# Fitting a two-helix minibinder to a YhcG N-terminal domain

A binder for this site has to cover a stretch of oily and aromatic side chains while getting along with the polar and charged groups around them. Burying hydrocarbon is generally favorable, but only when the shapes match and no polar group is left stranded without a partner. The target is a YhcG N-terminal domain-containing protein from Eubacteriales, possibly just one domain of it, and the binder has 64 residues.

Target sequence: MIGYIGISLIKDEKESINSCSIDINHSIHKDVYSSIKELMDNARNSVAREVNNILIQTYWEIGRIIVEDERGHSDRAEYGKQLVTDLSKRLTKEYGEGFSKSNLFNMRNFYLSFPISQTVSGKLSCSHYCELLSISDEKKRSFYEKETVSANWSVRELKKQVKTSLFERLLLSSGDENKEKVLELP

Starting binder: DDTILNKLFNKIFSIFVEIMPLYMKKGKDNFTKEDEKKLKKLEKKFEKVKKELLKYIEEQKKKQ

Here is the predicted structure of the unmutated complex.
């Protein structure tokens, strides 16, 4: 399952609600050409979204592979540096630009920010994901990720809750049961 | 045939990996005007290559 990150890369069709939500009336009086055109346009949009999904999943999976290999060799302090250096050389030779050591570290950090959880599997849109990535504190990020999924928040609602500091307000107001709720999932 | 698809995918992926850290930075206080200019340039490049990829895929379907 791949998260959808390309909404901002596809211009203003993120949340896509604004550009796509007016289609209700077009279904009333379609001729054959218009029906086929809509089908073709929808098919192209599905392929475009699939490209974005493949890109983000590849990025995430590279990070996962690096982290899991490092964990399997954690007894060797220099292993991780040599791994990334070797990967950078070999991947650049095979695939070209994009595999600098800095980029590989970014992929690694991306995976660490969103480890193998159901949220990377496509329950969040690209715009959700971009909002969550800006939260550096792991517990805070996990809280908003979990709350977004369980409450089915739009990106706008997620932004609002982060901006109005819901996480901090719950911690300040809380007894133990509120803290447990903030830090755990249903 | 596959060589063209592979080159286009490698190209779009290389642009994507440059965009991702800028998106991660965009929500933070240290996102600069220079970062924004770079992001916009990369997004334009990404969309151009994506259109080339999708056009190639469409053309290969017509050859079927």
């Amino acid at each position: 399952m791949i998260g959808y990150i390309g909404i901002s890369l596809i211009k203003d069709e993120k949340e896509s609600i604004n550009s796509c939500s007016i289609d209700i009336n077009h279904s009333i009086h379609k001729d054959v050409y218009s029906s086929i055109k809509e089908l073709m346009d929808n098919a192209r949009n599905s392929v475009a979204r699939e490209v974005n999904n493949i890109l983000i999943q590849t990025y995430w999976e590279i990070g996962r592979i690096i982290v899991e290999d490092e964990r399997g060799h954690s007894d060797r302090a220099e292993y991780g540096k040599q791994l990334v250096t070797d990967l950078s050389k070999r991947l650049t030779k095979e695939y070209g630009e994009g595999f600098s050591k800095s980029n590989l570290f970014n992929m690694r950090n991306f995976y660490l920010s969103f480890p193998i959880s159901q949220t990377v599997s496509g329950k969040l849109s690209c715009s959700h994901y971009c909002e969550l990535l800006s939260i550096s504190d792991e517990k805070k990020r996990s809280f908003y990720e979990k709350e977004t999924v369980s409450a089915n928040w739009s990106v706008r609602e997620l932004k609002k809750q982060v901006k109005t500091s819901l996480f901090e307000r719950l911690l300040l107001s809380s007894g133990d049961e509120n803290k447990e709720k903030v830090l755990e999932l249903p | 045939d596959d060589t063209i698809l592979n080159k286009l995918f490698n190209k779009i992926f290389s642009i994507f990996v440059e965009i991702m850290p800028l998106y991660m930075k965009k929500g933070k206080d240290n996102f600069t005007k220079e970062d924004e200019k770079k992001l916009k340039k990369l997004e334009k490049k990404f969309e151009k290559v994506k259109k080339e990829l999708l056009k190639y895929i469409e053309e290969q379907k017509k050859k079927q």

Every structure and verdict on binding here comes from prediction, and none has been measured. Each mutant is compared with the template, the best design so far. Substitutions are always in the binder, and the target's residues are marked as such.

## The face of the first helix

What does M20→F/P21→V do? M20 rests on target Y59 and F110, and P21 on target N106.

Result: The pair is expected to reduce affinity. F20 reaches additional residues, target C126, Y129 and L133, but V21 makes only glancing contact. The binder shifts, and E18 loses its hydrogen bond to target N103 and approaches the like charge of target E97, which may outweigh the added packing.

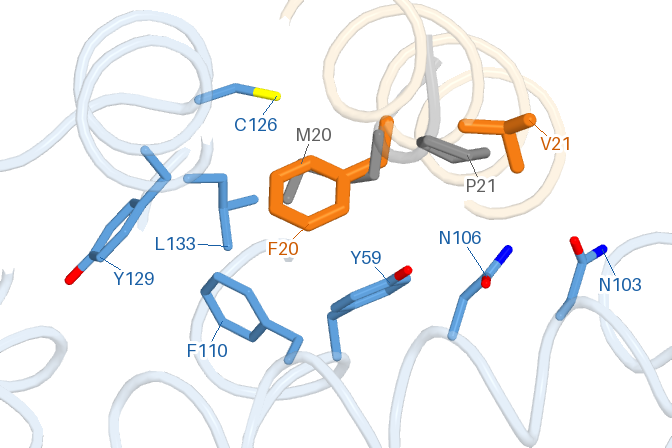
M20→F/P21→V near target Y59, N106 and F110, with old side chains in gray, new ones in orange and target residues in blue. These views use one predicted model apiece and draw its polar contacts as dashes; the text follows the consensus of the predictions, so the two can differ.

How does F16→I/M20→Y/Y23→I fare? F16 lies against target L55, I56 and Y59, M20 against target Y59 and F110, and Y23 against target C130.

Result: A large drop in affinity is predicted. The mutant cannot be placed on the target with confidence, so its contacts offer no explanation.

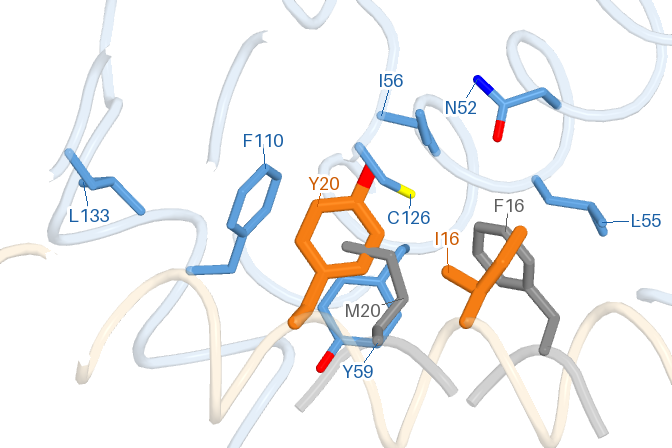
F16→I and M20→Y, shown with target L55, I56, Y59 and F110.

What about S14→F/F16→T/I19→Q? S14 touches target E97, F16 spans target L55, I56 and Y59, and I19 has no lasting contact.

Result: This mutant is expected to reduce affinity sharply. F14 spreads over target Y95 and the E97–F99 loop, Q19 stays unengaged, and T16 keeps only target L55. E18's hydrogen bond also goes. Small, polar threonine is probably a poor replacement for a ring on this oily surface.

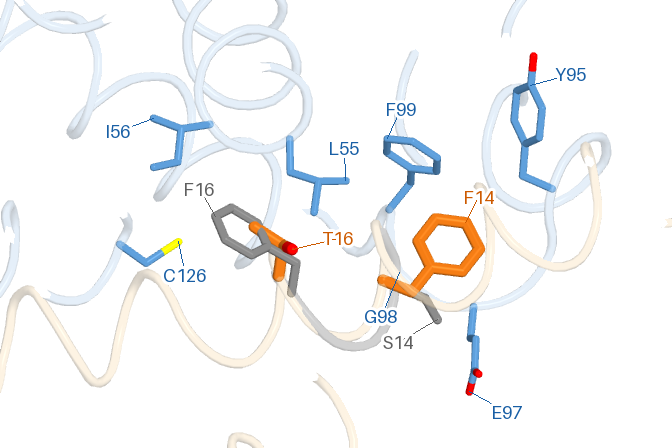
S14→F and F16→T beside target L55, I56, Y95 and E97.

What follows from K7→R/F13→W/V17→A? K7 has no steady partner. F13 sits in a pocket of target L55, T58, Y59, I62, F99 and M107, while V17 meets target Y59, G98, N103 and M107.

Result: Predicted affinity is essentially unchanged, and the template stays. W13 occupies the same pocket, A17 retains only target G98, and R7 remains free. The binder moves and sheds hydrogen bonds from E18 and K50. Possibly the smaller residue at 17 makes room for the larger ring.

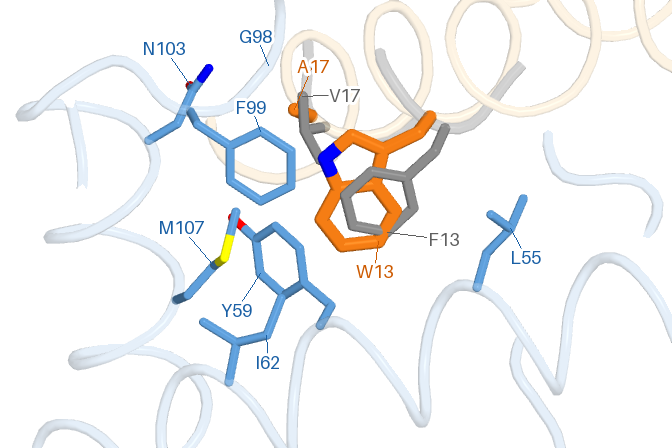
F13→W and V17→A among target L55, Y59, F99 and M107.

## The loop and the outer contacts

What happens with N10→G/G27→A? N10 leans on target Y95, and G27, in the binder's loop, grazes target S134.

Result: Affinity is expected to fall. G10 all but loses target Y95, and A27 only brushes target C130 and S134. Glycine tends to destabilize helices while accommodating tight turns, so either change could carry a backbone cost.

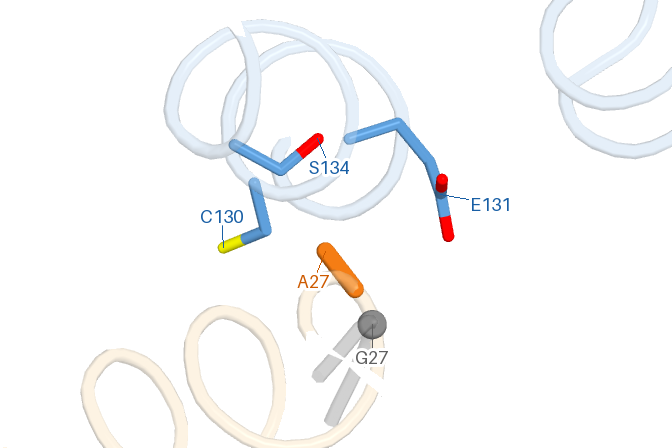
G27→A next to target C130, E131 and S134.

On the second helix, what does E47→D/K50→Q/L54→Y do? E47 skims target K11, K50 hydrogen-bonds to target N52 and the backbone of target A48, and L54 covers target V47 and A48.

Result: The substitutions are expected to reduce affinity. The binder repositions, and Y54 adds target V51 and a hydrogen bond to the target A48 backbone, but D47 and Q50 make only faint contacts. Losing both of lysine's hydrogen bonds may cost more than tyrosine returns.

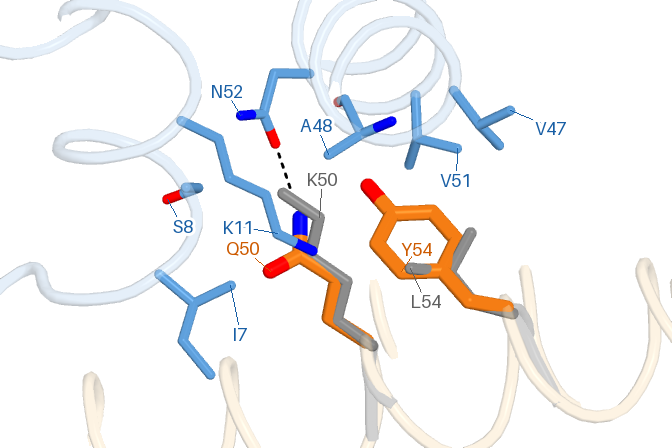
K50→Q and L54→Y around target V47, A48, V51 and N52.

How about S14→T/M24→Y/E58→D? S14 contacts target E97, M24 contacts target L133, and E58 forms a salt bridge with target R44.

Result: No real change in affinity is predicted, so the template is retained. T14 gains a hydrogen bond to the backbone of target E97, Y24 hardly meets target L133, and the shorter D58 loses the salt bridge. The gain and losses may cancel.

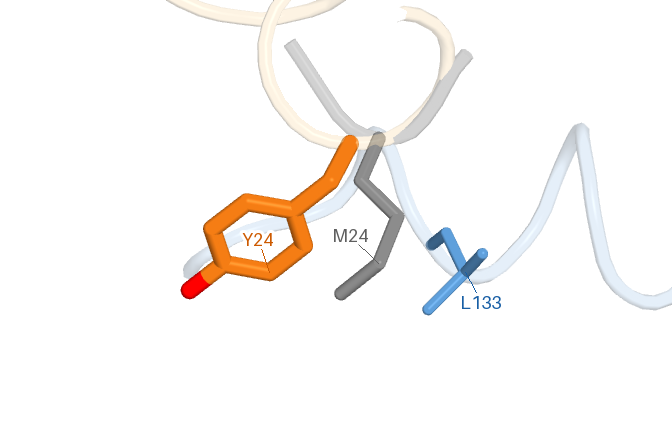
M24→Y beside target L133.

What comes of I19→W/L54→I? I19 has no regular contact with the target, and L54 sits on target V47 and A48.

Result: The pair is expected to enhance affinity, and this mutant becomes the template. I54 keeps leucine's partners, while W19 reaches target C126. M20 now meets that cysteine too, and Y23 hydrogen-bonds to target S127, although K50 loses its bond to the target backbone. Fuller coverage around the cysteine is a plausible cause, but neither substitution is tested alone.

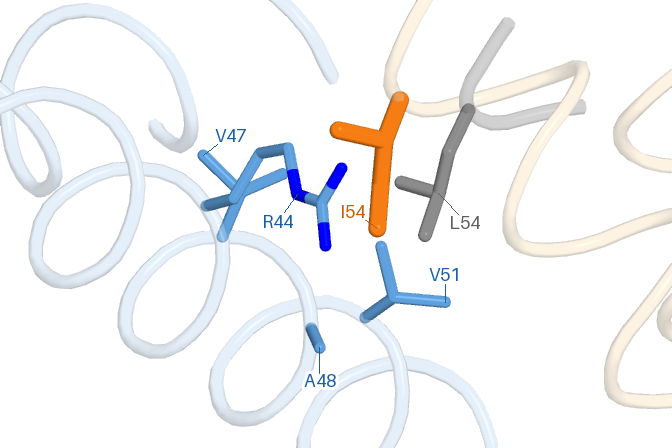
L54→I with target R44, V47, A48 and V51.

## The central pocket and the cysteine patch

What does F13→W/M24→F do? F13 fills its pocket between target L55 and F99, and in this template M24 touches target C126, Y129, C130 and L133.

Result: A steep loss of affinity is expected. W13 keeps the pocket's partners and F24 trades target C126 for F110, but F9, N10 and M20 each lose a contact. With V17 still present, the larger ring at 13 may push the helix out of place, though these modest changes hardly explain so large an effect.

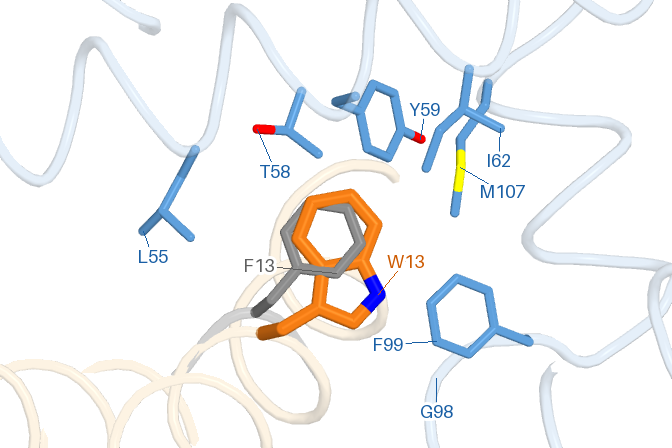
F13→W amid target L55, Y59, I62, F99 and M107.

And F13→V/L53→F? F13 has the same pocket, and L53 rests on target V51.

Result: This mutant is expected to reduce affinity greatly. V13 reaches only target F99, F53 finds no steady partner, and the binder shifts, pulling F9 off target I54 and L55. Valine is probably too small to fill the pocket.

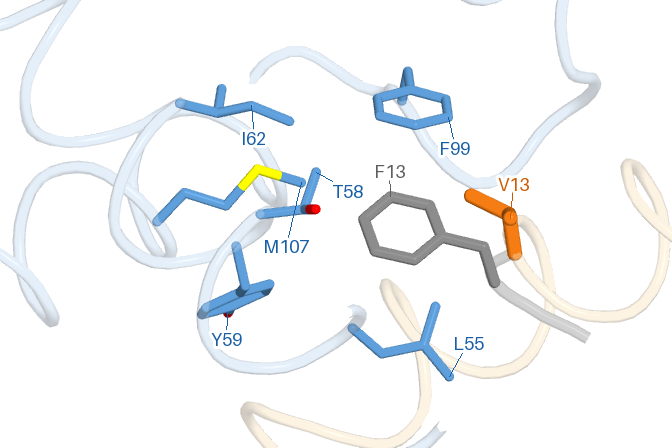
F13→V with target L55, T58, Y59, I62 and F99.

What is the effect of F16→Q/F46→Y? Both phenylalanines lie on target L55, and F16 also covers target I56, Y59 and C126.

Result: Predicted binding is much weaker. Q16 gives up target I56 and Y59, and Y46 disengages. As the binder moves, Y23 swaps its hydrogen bond from target S127 to E131. Both substitutions bring polar groups to a nonpolar surface, where shedding their water is likely to be costly.

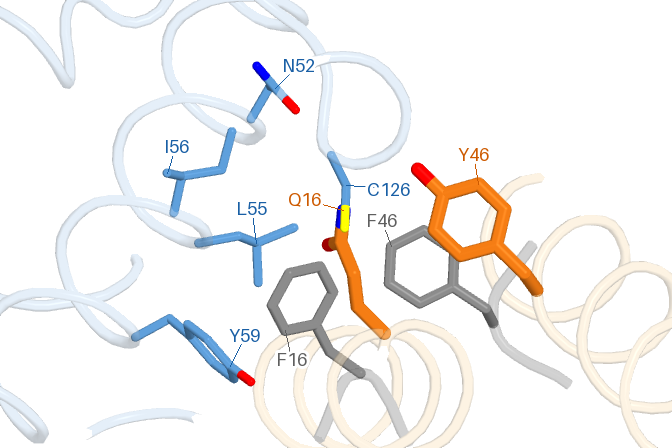
F16→Q and F46→Y near target N52, L55, I56 and Y59.

How does S14→A/M24→F/K61→R fare? S14 is against target E97, M24 against target C126, Y129, C130 and L133, and K61 has no settled partner.

Result: The combination is expected to enhance affinity, and all three substitutions pass into the template. A14, a good helix former, keeps target E97, and F24 lies on target F110, Y129, C130 and L133. R61 forms a salt bridge with target E50, and I57 gains target V47 as E58 leaves target R44. Any of the three may contribute. F24's presence here suggests that W13 was the main liability in F13→W/M24→F.

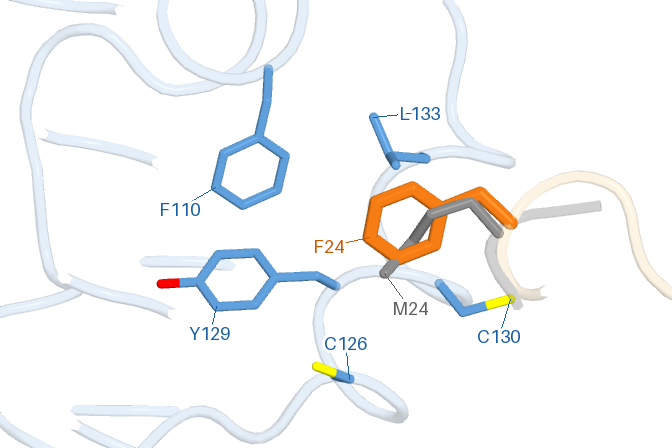
M24→F among target F110, C126, Y129, C130 and L133.

## Target L55 and the flanking surfaces

What happens with I12→L/F13→W? I12 presses on target L55, next to F13 in its pocket.

Result: Lower affinity is predicted. W13 again has phenylalanine's partners, but L12 only grazes target V51 and L55. E18's hydrogen bond and R61's salt bridge both disappear, suggesting that the reshaped center unsettles contacts farther out.

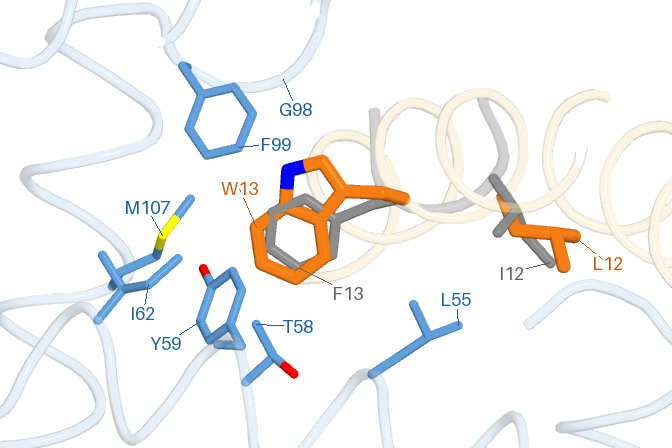
I12→L/F13→W with target L55, Y59, I62 and F99.

What about F16→Q/L53→Y? F16 covers target L55, I56, Y59 and C126, and L53 touches target V51.

Result: The pair is expected to reduce affinity. Y53 holds on to target V51, while Q16 keeps only target L55. The missing ring at 16 is again the likelier cause.

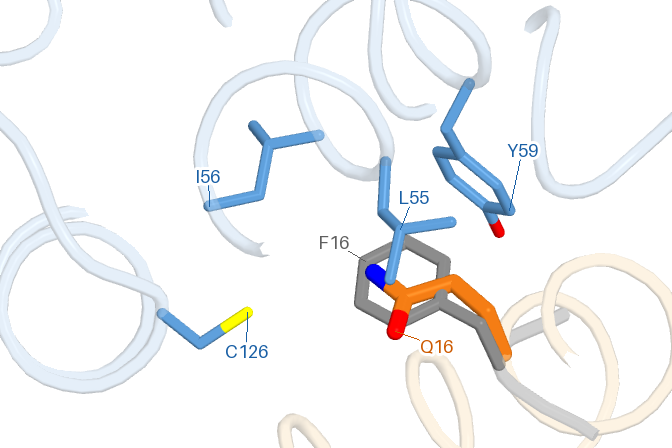
F16→Q beside target L55, I56, Y59 and C126.

What does L5→V/F24→A/F46→R do? L5 meets target I10, F24 the patch from target F110 to L133, and F46 target L55.

Result: Affinity is expected to drop severely. V5 still reaches target I10, but A24 merely brushes target C130, R46 has no stable contact, and Y23 loses its hydrogen bond. Removing rings from two separate hydrophobic surfaces probably accounts for much of this.

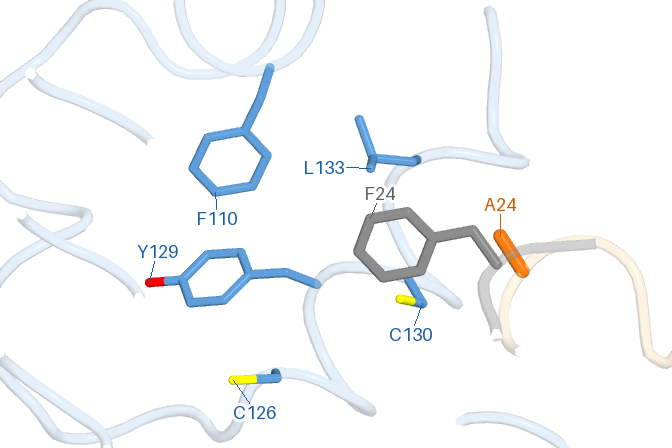
F24→A with target F110, Y129, C130 and L133.

How does I12→L/F13→W/K28→R compare? I12 is on target L55, F13 is in its pocket, and K28, in the loop, has no consistent partner.

Result: This mutant is expected to reduce affinity. W13 stays in the pocket, L12 leaves target L55, and R28 scarcely reaches target L133. E18, L53 and I57 lose contacts. The outcome resembles I12→L/F13→W alone, so arginine seems to add little.

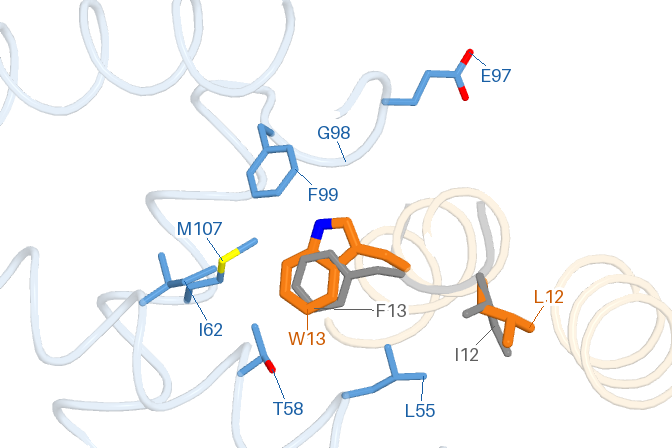
I12→L and F13→W near target L55, T58, I62 and F99.

What follows from L5→M/I12→L/F46→Y? L5 rests on target I10, while I12 and F46 share target L55.

Result: The prediction is for far weaker binding. M5 disengages, and I57's contact with target V47 and R61's salt bridge are lost. Yet L12 and Y46 both touch target L55, and Y46 even hydrogen-bonds to target N52. The contacts only partly explain a loss this large.

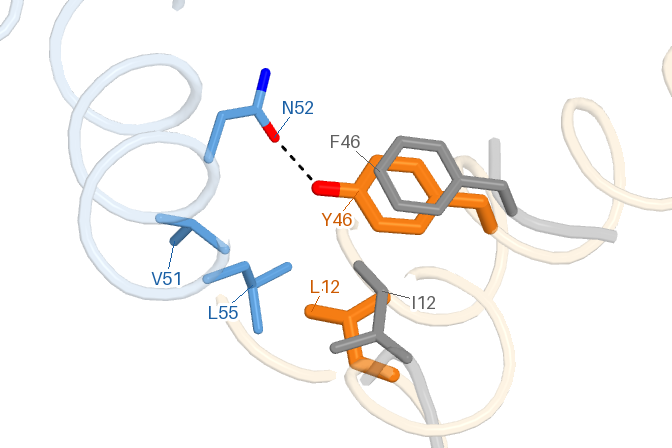
I12→L and F46→Y around target V51, N52 and L55.

What comes of F16→Y/E18→Q/F24→W? F16 touches target L55, I56, Y59 and C126, E18 hydrogen-bonds to target N103, and F24 covers target F110, Y129, C130 and L133.

Result: The substitutions are expected to reduce affinity. Y16 loses target C126, Q18 loses the hydrogen bond, and W24 loses target Y129 and C130. The bigger rings cover less here, apparently because they fit less closely.

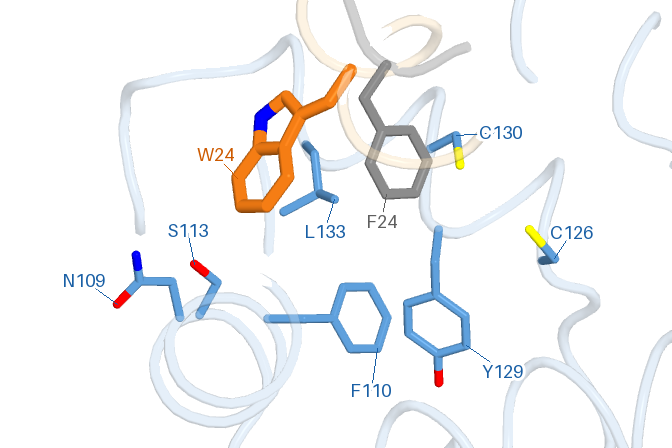
F24→W with target F110, Y129, C130 and L133.

## What this target wants from a binder

The best design carries S14→A/I19→W/M24→F/L54→I/K61→R. It has a confidently modelled interface and is expected to bind more tightly than the starting binder.

Final binder: DDTILNKLFNKIFAIFVEWMPLYFKKGKDNFTKEDEKKLKKLEKKFEKVKKELIKYIEEQRKKQ

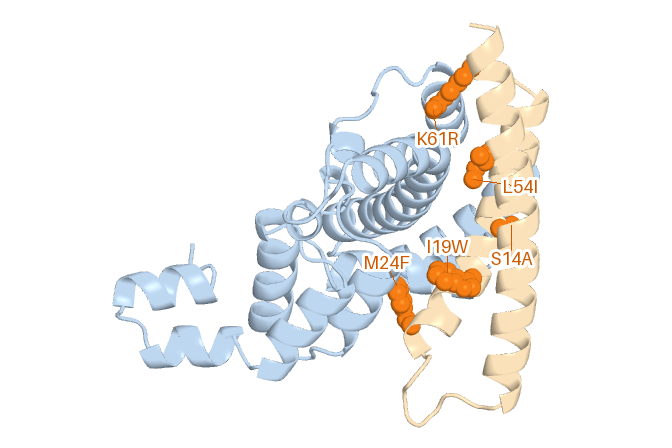
The final complex, with the target pale blue, the binder pale orange and side chains that differ from the start as orange spheres.

The predictions favor a hydrophobic center, with binder F13 in the pocket bounded by target L55, Y59 and F99, and F16 across target L55, I56 and Y59. Binder F9, I12 and F46 also cover target L55, while V17 and M20 continue along target Y59. Beyond them, large nonpolar surfaces from W19, Y23 and F24 suit the patch around target C126 and C130.

On the second helix, the favored design sets aliphatic L53, I54 and I57 against the target helix bearing V47 and V51. Polar groups have specific partners: binder E18 with target N103, Y23 with target S127, K50 with target N52, and R61 with target E50.

The predictions disfavor shrinking F13 or F24, replacing F16, adding polarity at 46, and putting leucine at 12. Tryptophan at 13 breaks even only in the mutant that also has alanine at 17. Because substitutions come in groups, these preferences are inferences, but together they favor keeping the central fit intact and adding contacts at its edges.